Binder variants against a bacterial ParE-like toxin domain-containing protein

Target sequence: MKIRQINFLPKFHKNWDALPKEAQIKARKTIEFFRADPFHPSLRLHPLRGNLRKYWSISVDRKCRIILRIEGDIANFYSIGSHAIYEKM

Starting minibinder: SFLEKVRKAGKKVAEEFRKKLSEKELKLFESAVMAIIEAAKDDIDYYKGEFTEEDIEYIIEFLYLRLRSRGMKDPEPVLEALREELRREMQ

Predicted starting complex, target first:
């Protein structure tokens, strides 16, 4: 499965600009793995539940994740950051 | 916990389908269930409490996509069995 297009939503851009440079570098690498194979084991892709049940999450590192949704071969990236972003959705 | 119920249901369904799936398909199913459980540990607080029918349906939807993307042509029978087993675990 390959992702043809990633849409980076406005909140994602704001979150991105607030990240340390080291986190941005790791996130770029994570996004490239996601394009090639969203189920790559290092991404730890998993569904969320409750209020977040229509969203999925991938890991950038232990402190940073991306909240997303896949529709066909298109992905929408909603937010990136610490565990706190789950409460801001 | 919800994650333990998912693990238990997954094991039971895998045993039920041991002779109905190829060895490759069975490993795909088992690996998909375990991947959710391992990844969800990063978000354990969001997996506490009682789960709902909606939680079950979204997990099934996720597993459907994963199994199809990994080459399982017809994941519906094994996922239907998983849905039913998770419903039993709710009660």
């Amino acid at each position: 499965m390959k992702i043809r297009q990633i849409n980076f939503l406005p909140k994602f851009h704001k979150n991105w600009d607030a990240l340390p440079k080291e986190a941005q570098i790791k996130a770029r690498k994570t996004i490239e793995f996601f394009r090639a194979d969203p189920f790559h084991p290092s991404l730890r892709l998993h569904p969320l539940r409750g209020n977040l049940r229509k969203y999925w999450s991938i890991s950038v590192d232990r402190k940073c994740r991306i909240i997303l949704r896949i529709e066909g071969d298109i992905a929408n990236f909603y937010s990136i950051g610490s565990h706190a972003i789950y409460e801001k959705m | 916990s919800f994650l333990e119920k998912v693990r238990k249901a997954g094991k039971k369904v895998a045993e039920e389908f041991r002779k109905k799936l190829s060895e490759k398909e069975l490993k795909l199913f088992e690996s998909a269930v375990m991947a959710i459980i391992e990844a969800a540990k990063d978000d354990i607080d969001y997996y506490k409490g009682e789960f709902t029918e909606e939680d079950i349906e979204y997990i099934i939807e996720f597993l459907y996509l994963r199994l199809r993307s990994r080459g399982m042509k017809d994941p519906e029978p094994v996922l239907e069995a998983l849905r039913e087993e998770l419903r039993r675990e709710m009660q």

All structures and outcomes here were predicted by computation, and none was measured in an experiment.

1. The first variant made four swaps in the starting binder: Y46F, Y47E, F62G and S69N. Y46 had touched target H83 and Y86, Y47 target P47 and R49, and S69 target M1 and F39, while F62 sat against target F39, L45, H46, P47 and W56. Predicted affinity was far lower. No reliable pose emerged, so stripping the ring from that largely hydrophobic patch was only a plausible cause.

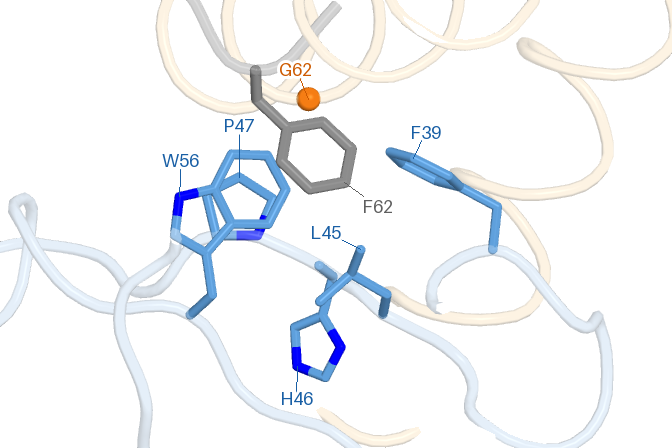
F62G beside target F39, P47 and W56, with the old side chain gray, the new one orange and target residues blue. The close-ups each come from a single predicted structure, whose polar contacts are dashed; the discussion ignores those that don't recur across predictions.

2. A39S changed a helix 2 residue lying against target R44 and H46, and F51M a loop residue that grazed target R49. This variant was predicted to bind better than the start and became the current lead. S39 kept its contacts and added a backbone hydrogen bond to target H46, while M51 had no lasting contact. That bond may have helped, but neither swap was tested alone.

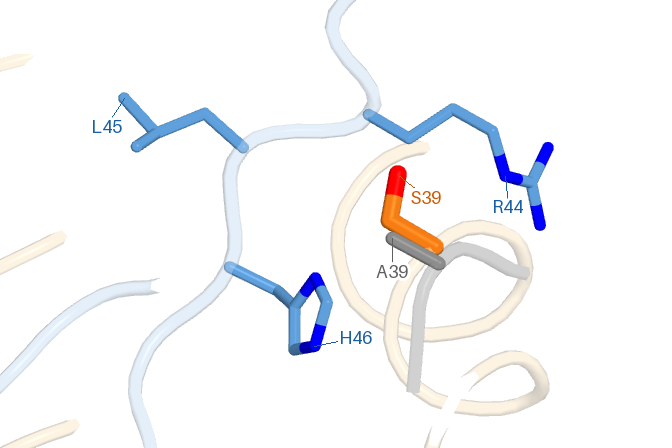
A39S with target R44, L45 and H46.

3. D42R replaced a loop aspartate salt-bridged to target R44, and L65R a helix 3 leucine nestled against target M1, F39, W56 and I70. Predicted affinity fell below the current lead's. The binder shifted pose, with R42 making no steady contact and R65 reaching only target F39. Charge repulsion at one site and lost hydrophobic packing at the other were both likely costs.

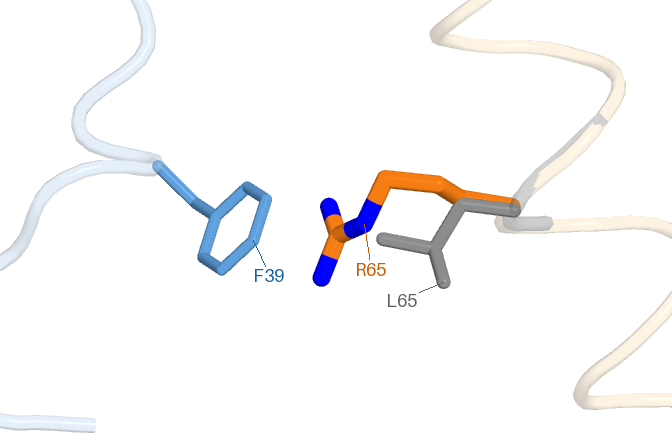
L65R near target F39, with the old binder laid onto the new pose.

4. Next came F2E, E50Q, F62W and R66I. Binder F2 and the E50 backbone had contacted target R49, F62 the patch around target W56, and R66 target F39. The variant was predicted to bind far worse. It could not be placed with confidence, leaving the cause open, though tryptophan may have been too bulky at position 62.

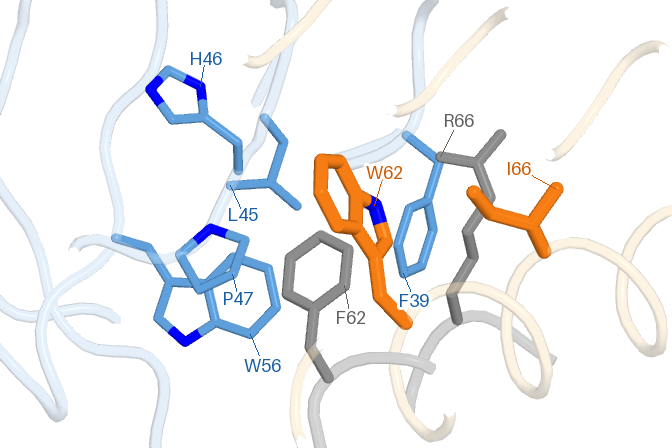
F62W and R66I with target F39, L45, H46, P47 and W56.

5. F2Y altered the helix 1 ring resting on target R49, and R66F the helix 3 arginine beside target F39. Predicted affinity was lower. Both new rings kept those partners, but binder L65 lost target M1 and binder R70 stopped packing against target F39. A rigid ring at 66 may have disturbed its helix neighbors.

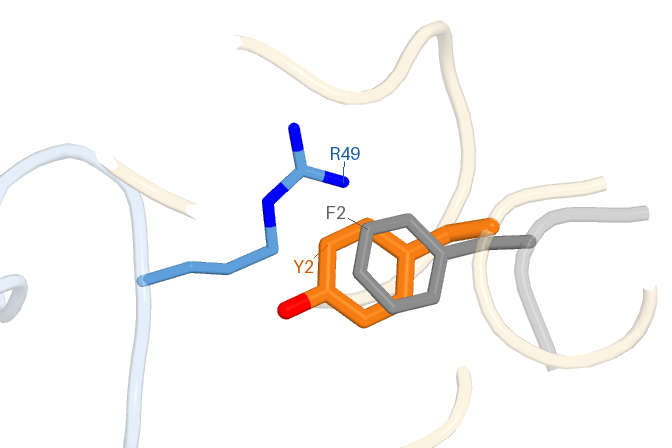
F2Y beside target R49.

6. D43V was paired with Y58E. In the loop, D43 had hydrogen-bonded to target H46, H83 and Y86, while Y58 on helix 3 leaned on target R53 and K54. The pair was predicted to bind worse. V43 only touched target Y86, and E58 added a salt bridge to target K54. That bridge apparently did not offset the other changes, which included losing binder S39's bond to target H46.

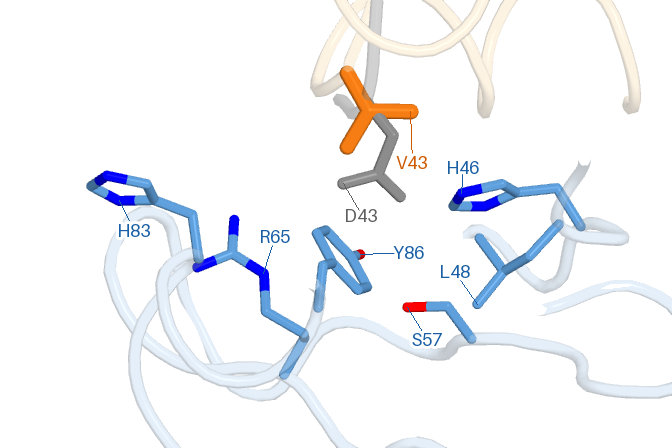
D43V among target residues including H46, H83 and Y86.

7. Y58A and F62Y both fell on helix 3, where Y58 met target R53 and K54 and F62 covered the patch around target W56. Predicted affinity was higher, making this the current lead. A58 only brushed the target, while Y62 kept most of the ring's packing and hydrogen-bonded to the backbone of target L45. The gain could have come from that bond or from shedding bulk at 58.

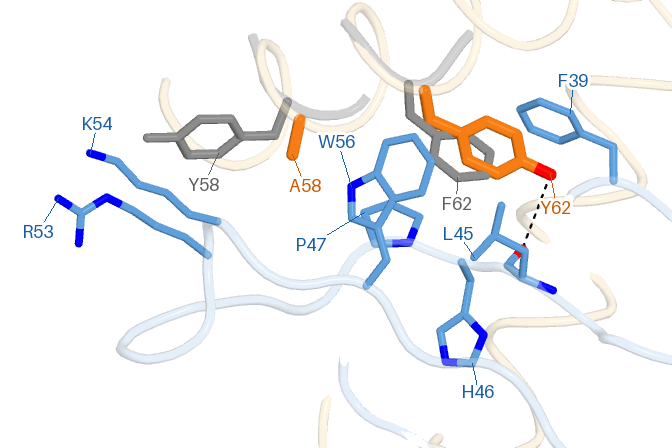
F62Y and Y58A with target residues including L45, R53, K54 and W56.

8. Y47L replaced a loop tyrosine that bonded to the target P47 backbone and touched target R49, and S69I a helix 3 serine against target M1 and F39. Predicted affinity was about the same, so neither was kept. L47 had no steady contact and I69 retained both partners. A new backbone bond from binder D45 to target R49 may have compensated for the tyrosine.

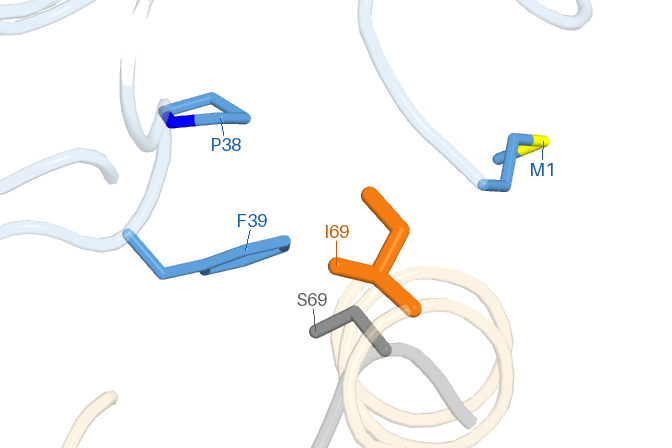
S69I with target M1, P38 and F39.

9. S39Q and Y47N changed the serine beside target R44 and H46 and the tyrosine beside target P47 and R49. The variant was predicted to bind about as well as the current lead, which stayed. Q39 preserved the backbone bond to target H46, and N47 merely grazed target R49. Again, the ring at 47 seemed dispensable.

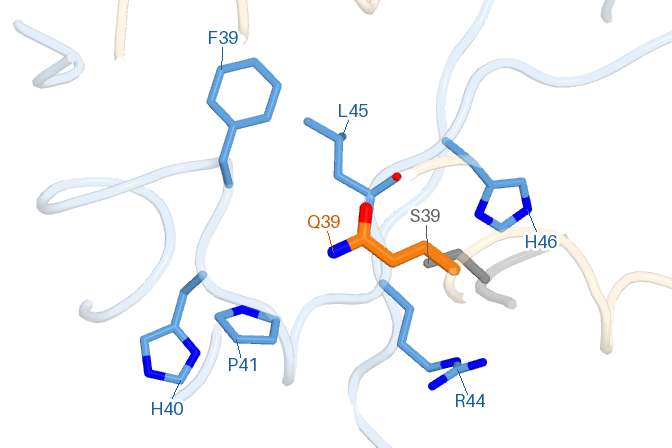
S39Q near target R44, L45 and H46.

10. D43L removed a carboxylate hydrogen-bonded to target H46 and Y86, and R66L an arginine lying on target F39. Predicted affinity hardly moved, and the current lead stood. L43 packed against target H46, L66 still met target F39, and binder S39, D45 and Y46 formed new hydrogen bonds. The loop could apparently make up for D43's bonds in some settings.

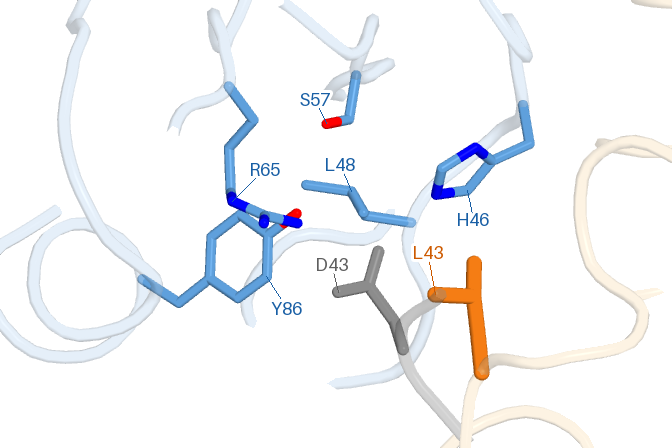
D43L near target H46, L48 and Y86.

11. This variant combined D42G, Y46R, Y62F and R66K. D42 had paired with target R44, Y46 lay along target L48, R49 and L52, Y62 bonded to target L45, and R66 touched target F39. It was predicted to bind worse. F62 and K66 still packed and R46 found target E87, but the salt bridge at 42 and the hydrogen bond at 62 disappeared. The loop swaps, being more drastic, were the likelier cause.

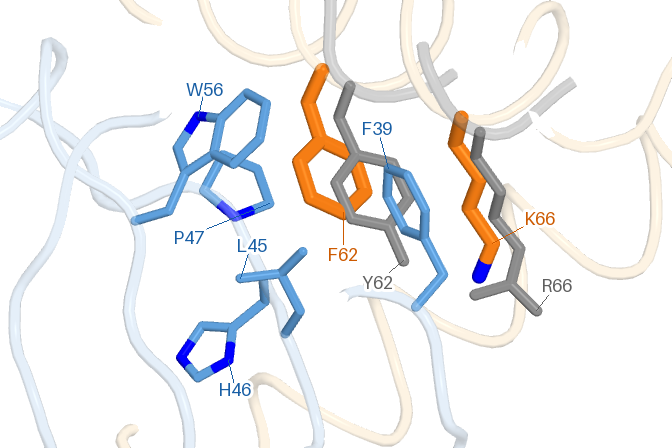
Y62F and R66K with target F39, L45, H46, P47 and W56.

12. F2Y, I36F, S39A and D45L were made together. F2 had touched target R49, I36 on helix 2 target P47, and S39 target R44 and H46, while loop residue D45 had no stable partner. Predicted affinity rose, and this became the current lead. The first three positions kept their partners, whereas binder L45 now packed against target L48 and Y86 and bonded through its backbone to target R49. Binder I44 also reached target Y86. The added hydrophobic contact was a reasonable explanation, although D45L was not isolated.

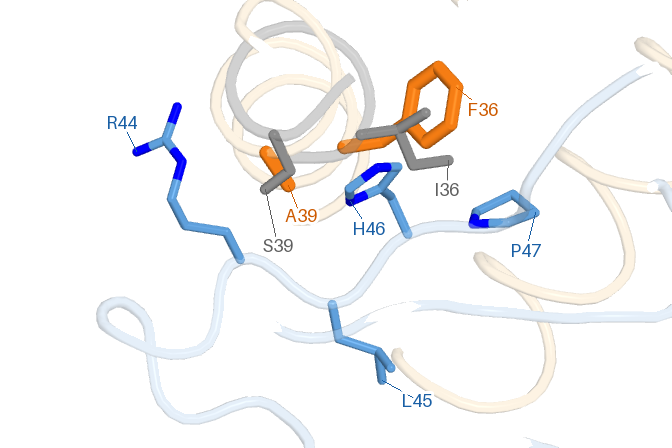
S39A and I36F with target R44, L45, H46 and P47.

13. In the loop, D43T changed the aspartate bonded to target H46 and Y86, and Y46M a tyrosine now contacting target H46, P47 and R49. The result was lower predicted affinity. T43 kept the bond to target H46 but not to Y86, and M46 lay against target L48 and R49. Binder I44 and L45 both lost packing, suggesting a less well seated loop.

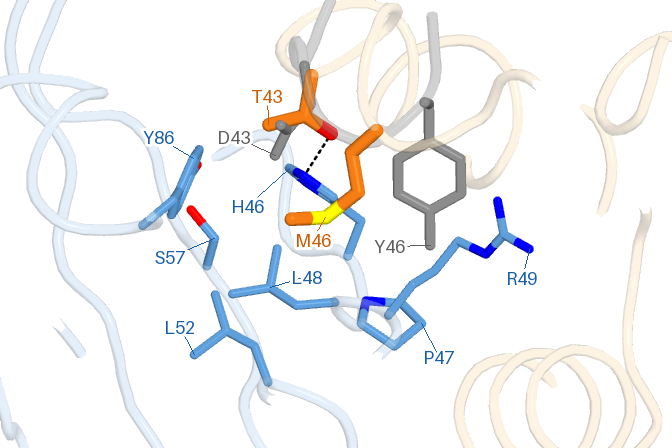
D43T and Y46M near target H46, P47, L48, R49 and Y86.

14. A39E replaced the alanine against target R44 and H46, and D55Y a helix 3 aspartate salt-bridged to target R49. Predicted affinity dropped sharply. E39 formed no salt bridge with target R44, Y55 spread over target P47, L48 and R49, and binder L45 lost its hold on target L48 and R49. Besides removing a charge pair, the tyrosine may have displaced the loop.

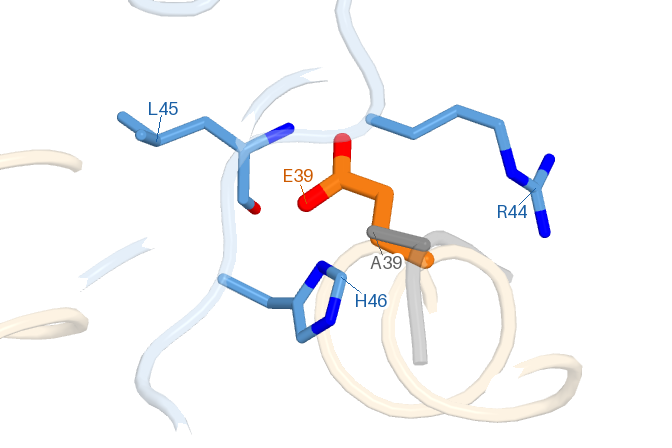
A39E with target R44, L45 and H46.

15. The swaps here were D43F, L45S, Y62F and L65D. D43 had bonded to target H46 and Y86, binder L45 touched target L48 and Y86, and Y62 and L65 shared target F39 and W56. This variant was predicted to bind far worse. Both phenylalanines packed against the target, but S45 lost contact and D65 retained only target W56. Making two hydrophobic contact residues polar probably did much of the damage.

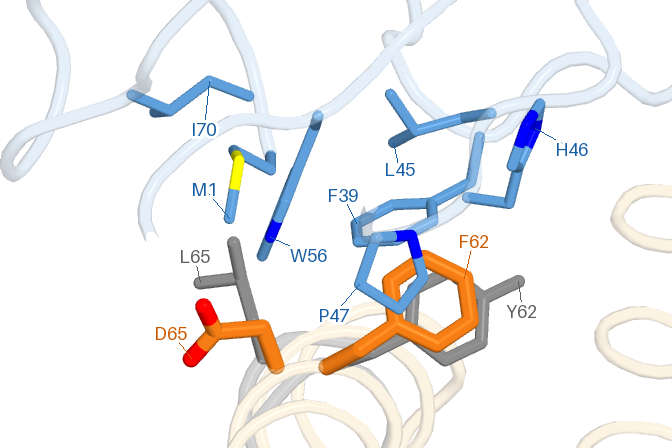
Y62F and L65D near target M1, F39, W56 and I70.

16. A39D, L45R, Y62F and L65H changed the alanine by target R44, the leucine on target L48 and Y86, and the pair covering target F39 and W56. Predicted affinity was much lower. D39 gained a salt bridge to target R44 while binder D42 lost its own, R45 had no steady partner, and H65 lost target F39 and I70. The missing leucines were again plausible culprits.

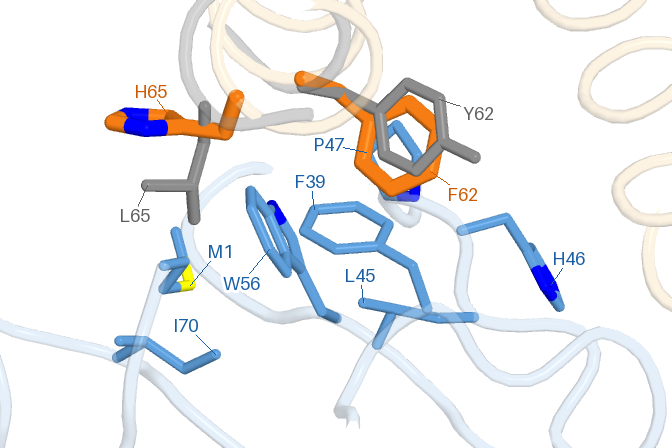
Y62F and L65H near target M1, F39, W56 and I70.

17. A39G removed the methyl group beside target R44 and H46, and Y62F the hydroxyl from the ring by target L45 and W56. Predicted affinity was essentially unchanged, and the current lead remained. G39 kept the backbone bond to target H46, and F62 kept all its packing partners. The hydroxyl, which made no hydrogen bond in the current lead, thus seemed optional, pointing to other swaps in the earlier Y62F variants.

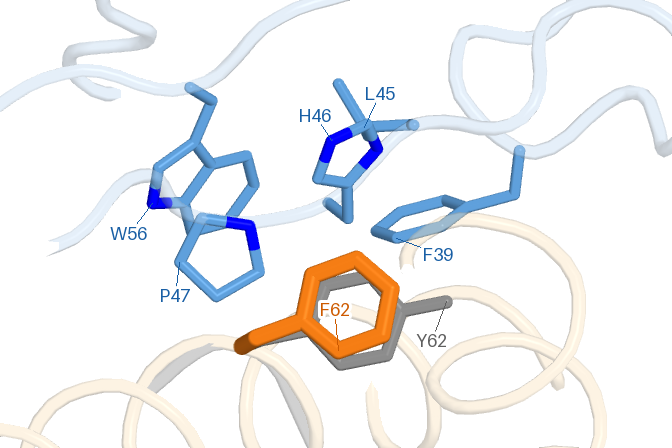
Y62F with target F39, L45, H46, P47 and W56.

18. L45Q and L65S exchanged the leucine on target L48 and Y86 and the one on target M1, F39, W56 and I70. The variant was predicted to bind worse. Q45 made no lasting contact and S65 only skimmed target F39 and W56. Polar side chains seemed poorly suited to these surfaces, though the two effects could not be separated.

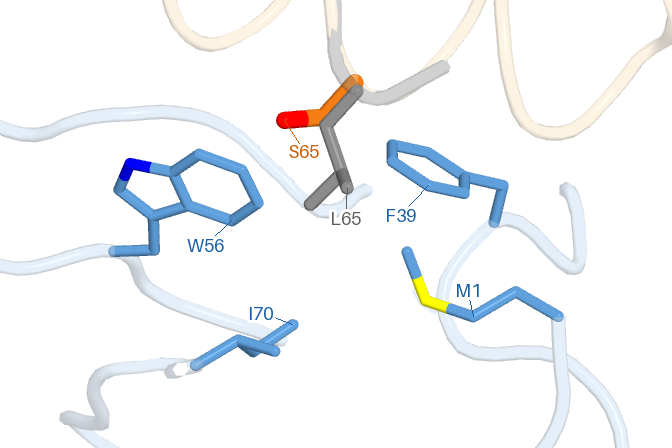
L65S with target M1, F39, W56 and I70.

The best design overall was variant 12, which had a confidently modelled interface and was predicted to bind far better than the start. It carried F2Y, I36F, D45L, F51M, Y58A and F62Y, with position 39 back at alanine.

Final sequence: SYLEKVRKAGKKVAEEFRKKLSEKELKLFESAVMAFIEAAKDDILYYKGEMTEEDIEAIIEYLYLRLRSRGMKDPEPVLEALREELRREMQ

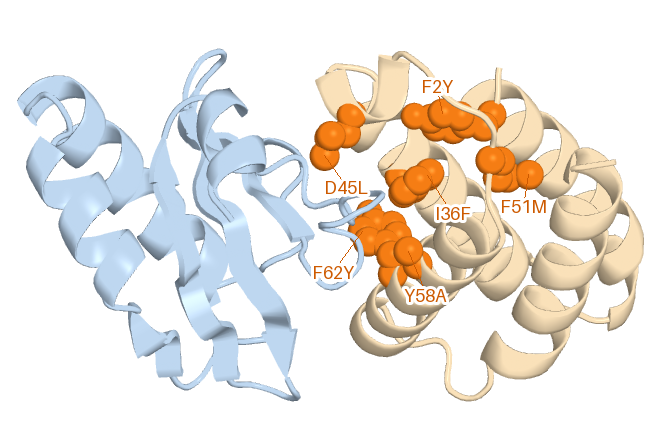
The final complex, with the target pale blue, the binder pale orange and side chains that differ from the start as orange spheres.

The predictions favored two hydrophobic anchors, although every variant combined swaps, so individual roles remain inferences. On helix 3, phenylalanine or tyrosine at 62 and leucine at 65 covered the surface around target F39 and W56. In the loop, leucine at 45 met target L48 and Y86, with binder Y46 alongside.

Around these anchors, the favored designs kept D42 and D55 opposite target R44 and R49, and alanine or serine at 39 with its backbone bonded to target H46. Binder D43 suited target H46 and Y86, though leucine was tolerated once, and positions 47 and 58 did not seem to need rings. The changes to avoid, going by predicted affinity, were polar or charged residues at binder positions 45 and 65, glycine or tryptophan at 62, an acid at 39, and the loss of Y46 or of either acid at 42 and 55.